# Fitting a helical minibinder to a retron reverse transcriptase

The starting design is a 77-residue minibinder that lays its first and third helices against a retron-type reverse transcriptase from Eubacteriales.

Target sequence: MVKAKTSGKKYRMKIKELKKWLKGRLMKPIRETMEILNRKLSGHYRYYGVTYNIPMLIKYHYHATKLLYGMMNRRSQKRSYNWEGFREMLKYYPLAYPKRYVNLYE

Starting binder: QRSLSFDELLKAFVKALRRAARRARRRGSSGGSGSSSDLVEALLAAIEELDSIDVGDENLFEVDHLKRFAEAVIRNQ

Computed backbone of the complex, before any changes:
Amino acid sequence: MVKAKTSGKKYRMKIKELKKWLKGRLMKPIRETMEILNRKLSGHYRYYGVTYNIPMLIKYHYHATKLLYGMMNRRSQKRSYNWEGFREMLKYYPLAYPKRYVNLYE
Amino acid sequence: QRSLSFDELLKAFVKALRRAARRARRRGSSGGSGSSSDLVEALLAAIEELDSIDVGDENLFEVDHLKRFAEAVIRNQ
């Protein structure tokens, strides 16, 4: 099935693209970066929400969160930006989450 | 206790989520379709399953992430 095979490859490509984009945001204002990131997340949820179950949305969100954390640590250069500080930042600039309807049924 | 990968934690979470959803479907005589309350109950059950897993401190990020995501979906219902 082309769709299923393409979906896995497309997911990995989207993660790779997100990583590259975050590298370009290293010296940019965090507020702007979070606004754009949240548009990317929301677009991903809308595009894949019907095609993917909630586990795929969680996995993408998890990897996006880890990539952002890694970028924030590179920004500090000494890994002084710990997990607790990152969580505090997310209170001010929350990550986007899926809309109301998510397909639970496989 | 042992260190679990994110994929292993997600699998356990999803298993609990689907088990709770099937349980809710069996209870409801008119519940042929997923409702917001069924989704919320299933997400809460999956969170409880995560809390029952004795993970090491190194998995706190992954568990916290799963719980926060589930809580956000609940809030958006």

On the binder's helix 1, L10, F13 and V14 cover the target's P55 and I58. On helix 3, H65 lies against target H61, Y62 and T65, while F69 nestles among target L57, I58, H61, Y97 and P98. Helix 2 reaches target L104 through L39.

All structures and binding outcomes here are computer predictions, with nothing measured in a lab. Each variant mutates the best binder so far, called the reference, and is compared with it.

## 1. Position 61

The first mutation is F to D at position 61, where the helix 3 ring rests against target Y62, K66 and W83. It is predicted to be harmless but no improvement, so the reference stays. D61 touches and hydrogen-bonds to target W83, which may offset the lost aromatic packing.

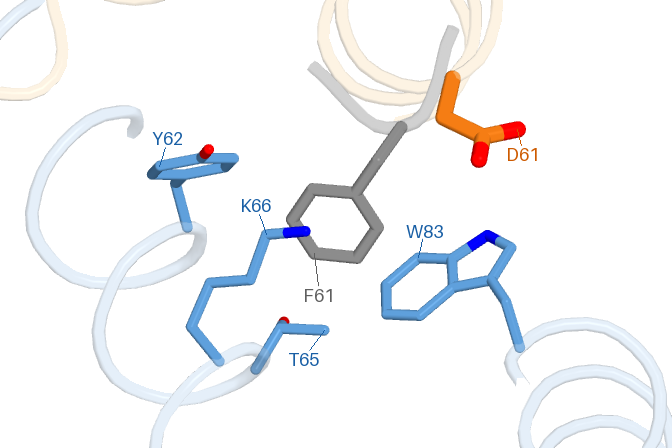
F to D at position 61, with the old side chain gray, the new one orange, and target Y62, T65, K66 and W83 blue. Throughout, dashed lines are the polar contacts of just the one model drawn; a bond that most other predictions lack is treated as absent in the text.

## 2. Position 13

F to L at position 13 shrinks a helix 1 residue that leans on target I58. This is predicted to be very harmful, and the binder can no longer be placed reliably. Leucine is still hydrophobic, so the ring's size or shape probably matters, either for covering I58 or for supporting the binder's fold.

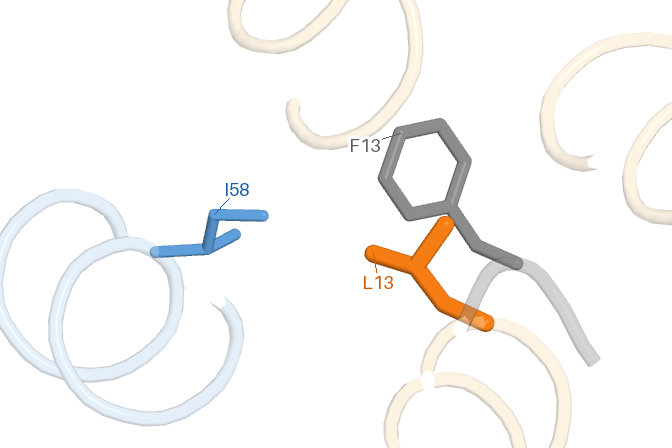
F to L at position 13, beside target I58.

## 3. Position 66

Binder L66 meets the same target I58 from helix 3. Trimming it, L to A at position 66, is predicted to be harmful. Alanine keeps no lasting contact with the target, likely because its methyl group is too short to reach.

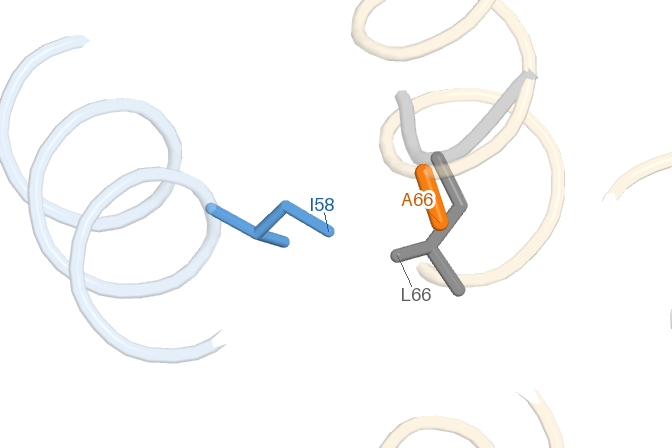
L to A at position 66, beside target I58.

## 4. Positions 21, 65 and 68

This variant combines A to L at position 21, H to Y at position 65 and R to Q at position 68. A21 grazes target Y105, H65 hydrogen-bonds to target H61 and the Y62 backbone, and R68 sits near the similarly positive target R87.

The set is predicted to be neutral and is not kept. L21 reaches target L104 and Y105, Y65 preserves the histidine's contacts, and Q68 hydrogen-bonds to target R87. These attractive-looking contacts yield no net gain, though opposing effects could be cancelling.

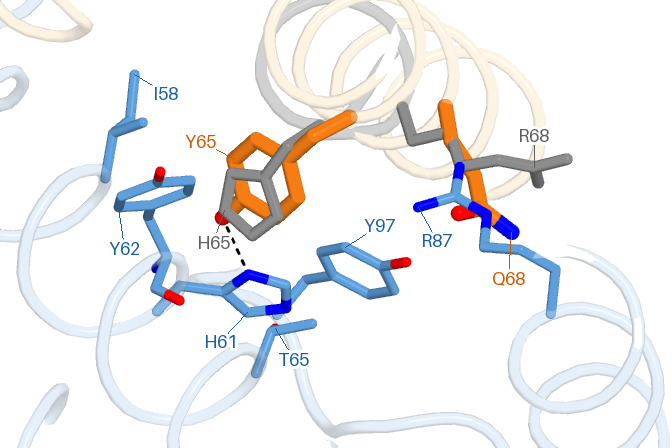
H to Y at position 65 and R to Q at position 68, with target H61, Y62, T65 and R87.

## 5. Position 62

E to A at position 62 removes a carboxylate that hydrogen-bonds to target Y62. The predicted effect is harmful. Alanine still touches the tyrosine, so the missing polar interaction is a plausible cause.

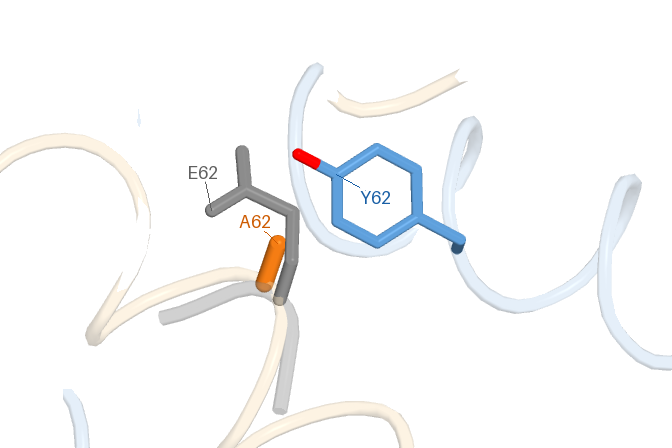
E to A at position 62, facing target Y62.

## 6. Positions 6, 62 and 72

Larger side chains arrive together: F to W at position 6, E to F at position 62 and A to M at position 72. Binder F6 and E62 contact target Y62, and A72 contacts target Y97.

Together they are predicted to be harmful. The new residues keep those partners and W6 adds target K66, but the binder shifts. It loses position 62's hydrogen bond, D7's salt bridge to target K59 and L10's contact with target I58. Added bulk may be displacing the helices, though no single mutation can be blamed.

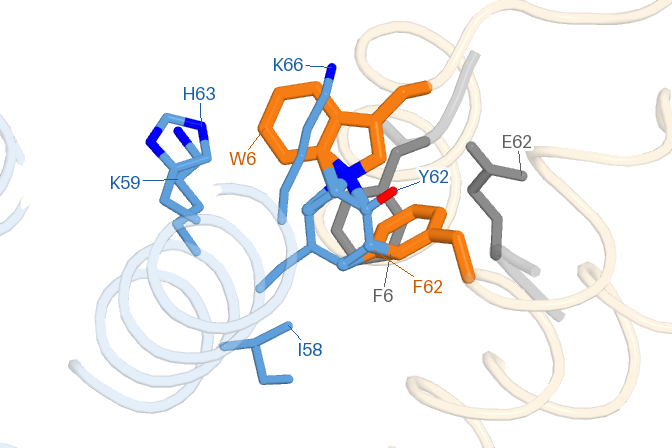
F to W at position 6 and E to F at position 62, near target I58, K59, Y62 and K66.

## 7. Position 18

Binder R18 only brushes target N53, L104 and E106. R to Q at position 18 is predicted to be harmful, and glutamine finds no consistent partner. Arginine may offer a loose attraction to the negative E106 that a neutral amide cannot.

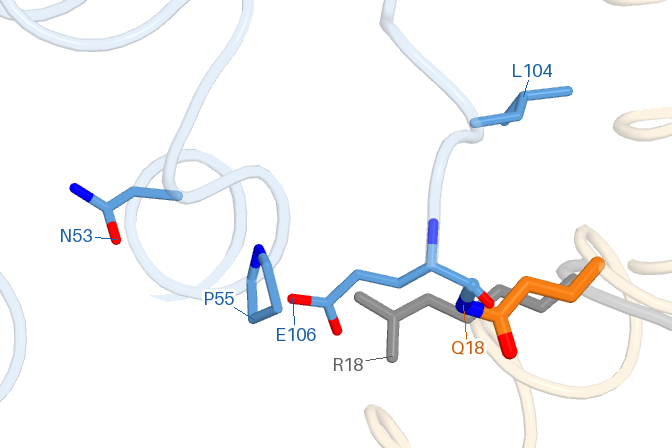
R to Q at position 18, with target N53, P55, L104 and E106.

## 8. Positions 6, 17 and 77

Next come F to L at position 6, L to I at position 17 and Q to H at position 77. The original residues touch target Y62, L104 and R100, respectively. The combination is predicted to be severely harmful, leaving no trustworthy bound arrangement to inspect. Losing the ring at position 6 could contribute, but the mutations cannot be separated.

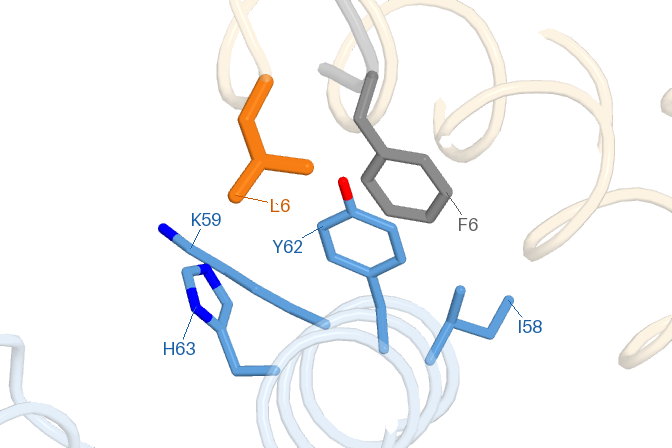
F to L at position 6, with target I58, K59, Y62 and H63.

## 9. Positions 18 and 72

R to F at position 18 replaces the lightly engaged arginine, and A to W at position 72 enlarges the residue against target Y97. The pair is predicted to be harmful. W72 spans target Y97 and Y101, while F18 has no stable contact. Since glutamine at position 18 is also unfavorable, losing arginine may explain the result without tryptophan being at fault.

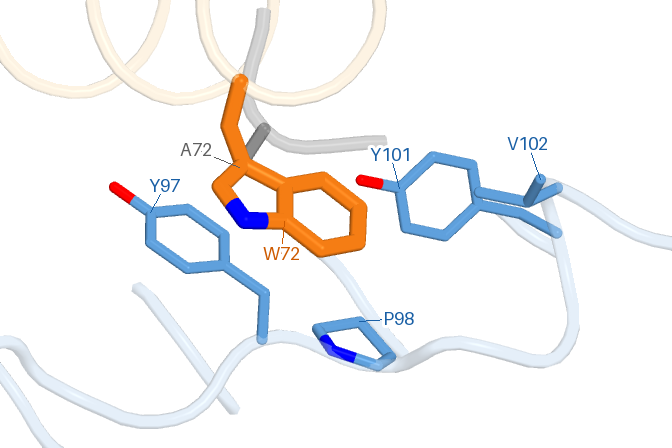
A to W at position 72, near target Y97, P98, Y101 and V102.

## 10. Positions 17, 30 and 35

This variant makes L to Y at position 17, S to R at position 30 and S to P at position 35. L17 rests on target L104, and neither serine engages the target.

The trio is predicted to be helpful and becomes the reference. Y17 lies against target I54 and P55 and hydrogen-bonds to the T51 backbone. R30 stays free, P35 skims target T51 and N103, and binder D7 loses its salt bridge. Tyrosine, offering both a ring and a hydroxyl, is a plausible contributor, but it is not tested alone.

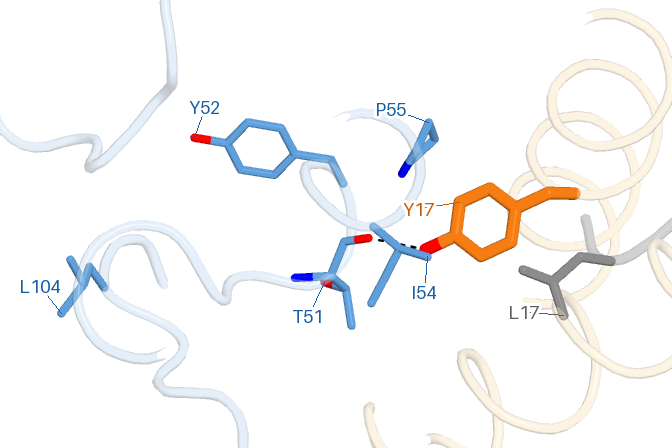
L to Y at position 17, among target T51, Y52, I54, P55 and L104.

## 11. Positions 14 and 62

V to A at position 14 and E to D at position 62 both shorten side chains. V14 touches target P55, and in this reference E62 touches target Y62 without a hydrogen bond.

Predicted to be helpful, the pair is carried forward. A14 still meets P55, and D62 restores the hydrogen bond to Y62. Binder D7 regains its salt bridge, while L10 and L66 pick up target P55 and I58, respectively. The shorter residues may together let the helices settle closer.

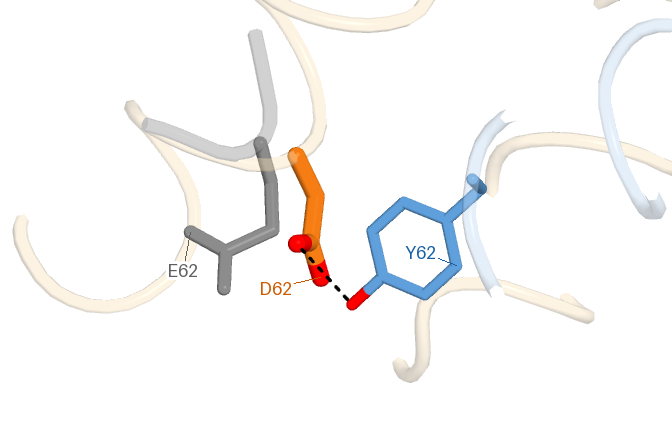
E to D at position 62, facing target Y62.

## 12. Position 68

R to E at position 68 reverses the binder's positive charge beside target R87. The swap is predicted to be very harmful, with no dependable placement of the binder. Simple charge pairing would suggest the opposite, and the contacts do not explain the result. Glutamine is tolerated here within variant 4, so the trouble may lie in adding negative charge.

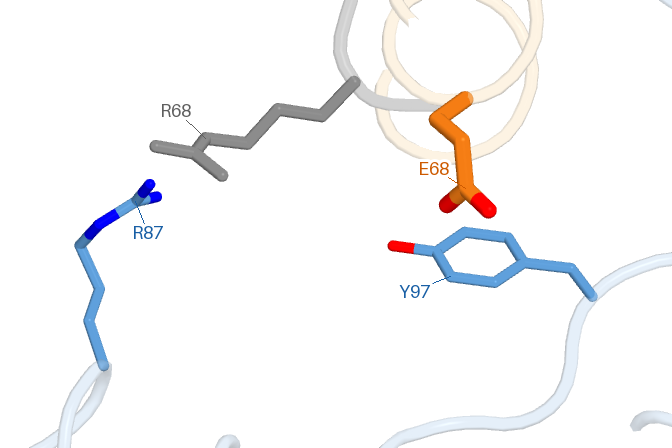
R to E at position 68, overlaid on the reference's pose, with target R87 and Y97.

## 13. Position 10

Binder L10 spans target P55, I58 and K59. Changing L to V at position 10 is predicted to be harmful. Valine retains only K59, and binder H65 loses its packing against target H61. Leucine's extra length seems necessary to cover this patch.

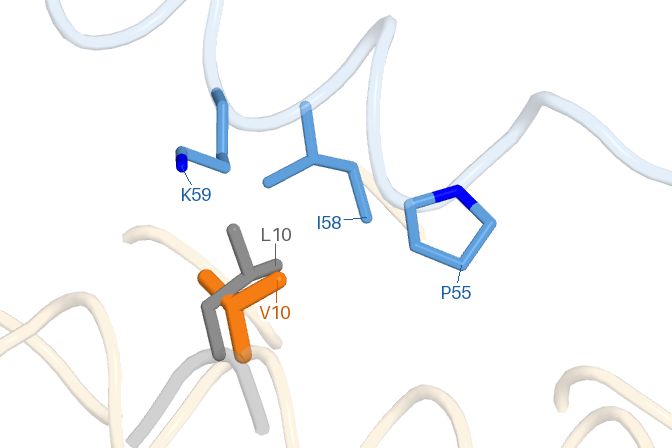
L to V at position 10, with target P55, I58 and K59.

## 14. Position 66

L to I at position 66 moves a branch in the side chain facing target I58. This is predicted to be helpful, and the reference takes it up. The partner is still I58, so the gain may come from a closer match in shape. Alongside the alanine result, it suggests that both volume and branching count.

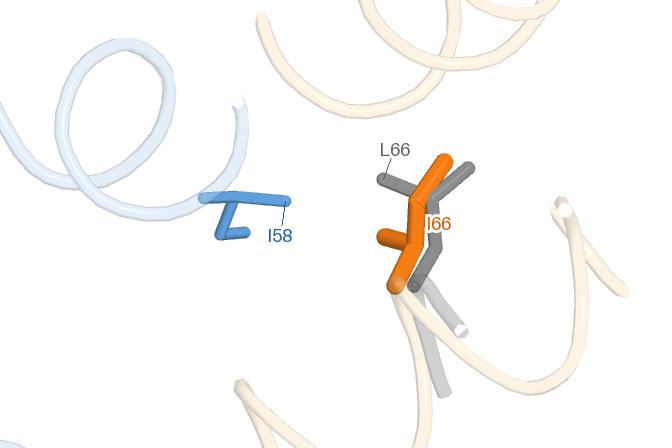
L to I at position 66, against target I58.

## 15. Positions 19, 21 and 61

Here R to A at position 19 joins A to L at position 21 and F to D at position 61. Neither R19 nor A21 holds a target contact, while F61 lies on target Y62 and W83.

The combination is predicted to be helpful and becomes the reference. L21 now meets target T51, A19 remains unengaged, and D61 only grazes W83. Binder D7's salt bridge and H65's backbone hydrogen bond disappear. The new T51 packing may contribute, but L21 and D61 each appear in earlier neutral variants, so the credit is unresolved.

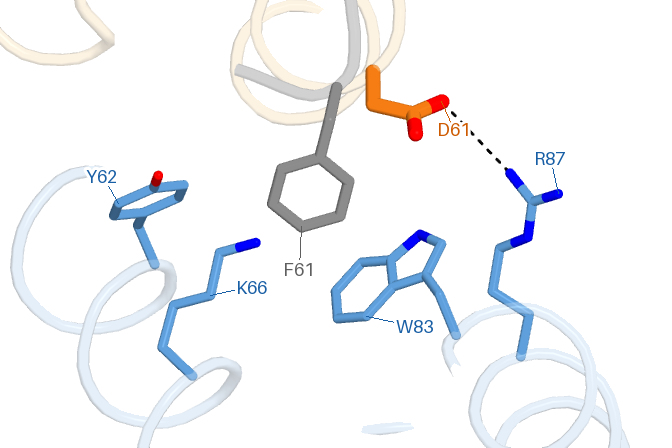
F to D at position 61, with target Y62, K66, W83 and R87.

## 16. Position 72

A to V at position 72 adds a little bulk against target Y97. It is predicted to be harmless, with no benefit, and alanine stays. Valine keeps the Y97 contact while binder V73 loses target P98, suggesting that there is room here but little reward for filling it.

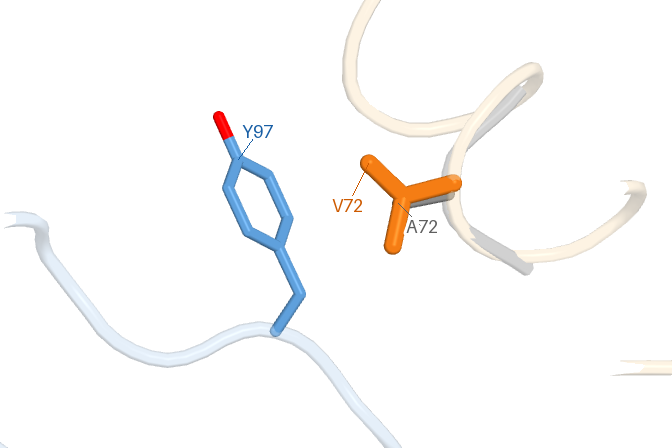
A to V at position 72, beside target Y97.

## 17. Positions 39 and 61

L to S at position 39 is paired with D to E at position 61. L39 lightly touches target T51, I54 and L104, and D61 skims target W83.

The predicted effect is neutral, leaving the reference unchanged. S39 brushes T51, and the longer E61 hydrogen-bonds to W83, while binder R18 loses a hydrogen bond to the target's Y52 backbone. Gains and losses may roughly balance.

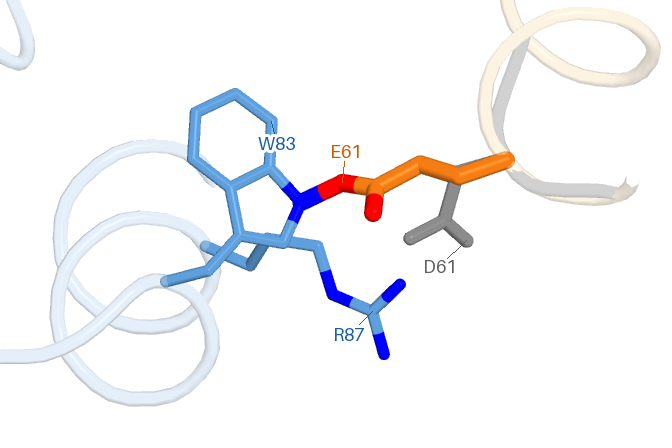
D to E at position 61, near target W83 and R87.

## What this target wants

The best design is variant 15, which also carries the mutations of variants 10, 11 and 14. It is predicted to bind far better than the start, with a confidently modelled interface.

Final binder: QRSLSFDELLKAFAKAYRAALRRARRRGSRGGSGPSSDLVEALLAAIEELDSIDVGDENLDDVDHIKRFAEAVIRNQ

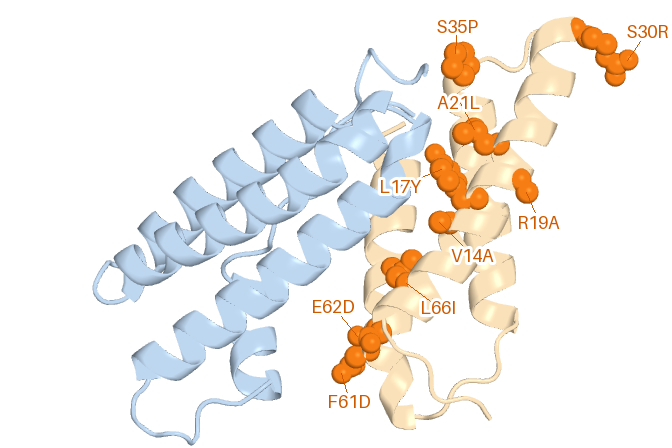
The final complex, with the target pale blue, the binder pale orange and side chains that differ from the start as orange spheres.

The predictions favor a hydrophobic cover over target P55 and I58: leucine at binder position 10, phenylalanine at 13 and isoleucine at 66. Binder F69, never mutated, extends this cover toward target Y97 and P98. Around target Y62, the favored design has phenylalanine at 6, a short acidic residue at 62 and a ring capable of hydrogen bonding at 65.

Along target T51 to P55, the predictions favor keeping binder R18, which ends up hydrogen-bonded to the Y52 backbone. They also support a small A14, a hydroxyl-bearing Y17 and a hydrophobic L21, though only as parts of combinations. Binder position 61 accepts aromatic or acidic residues, and 72 accepts alanine or valine.

The predictions argue against shrinking the residues around target I58, removing arginine at 18, putting alanine at 62 or glutamate at 68, and enlarging positions 6, 62 and 72 together.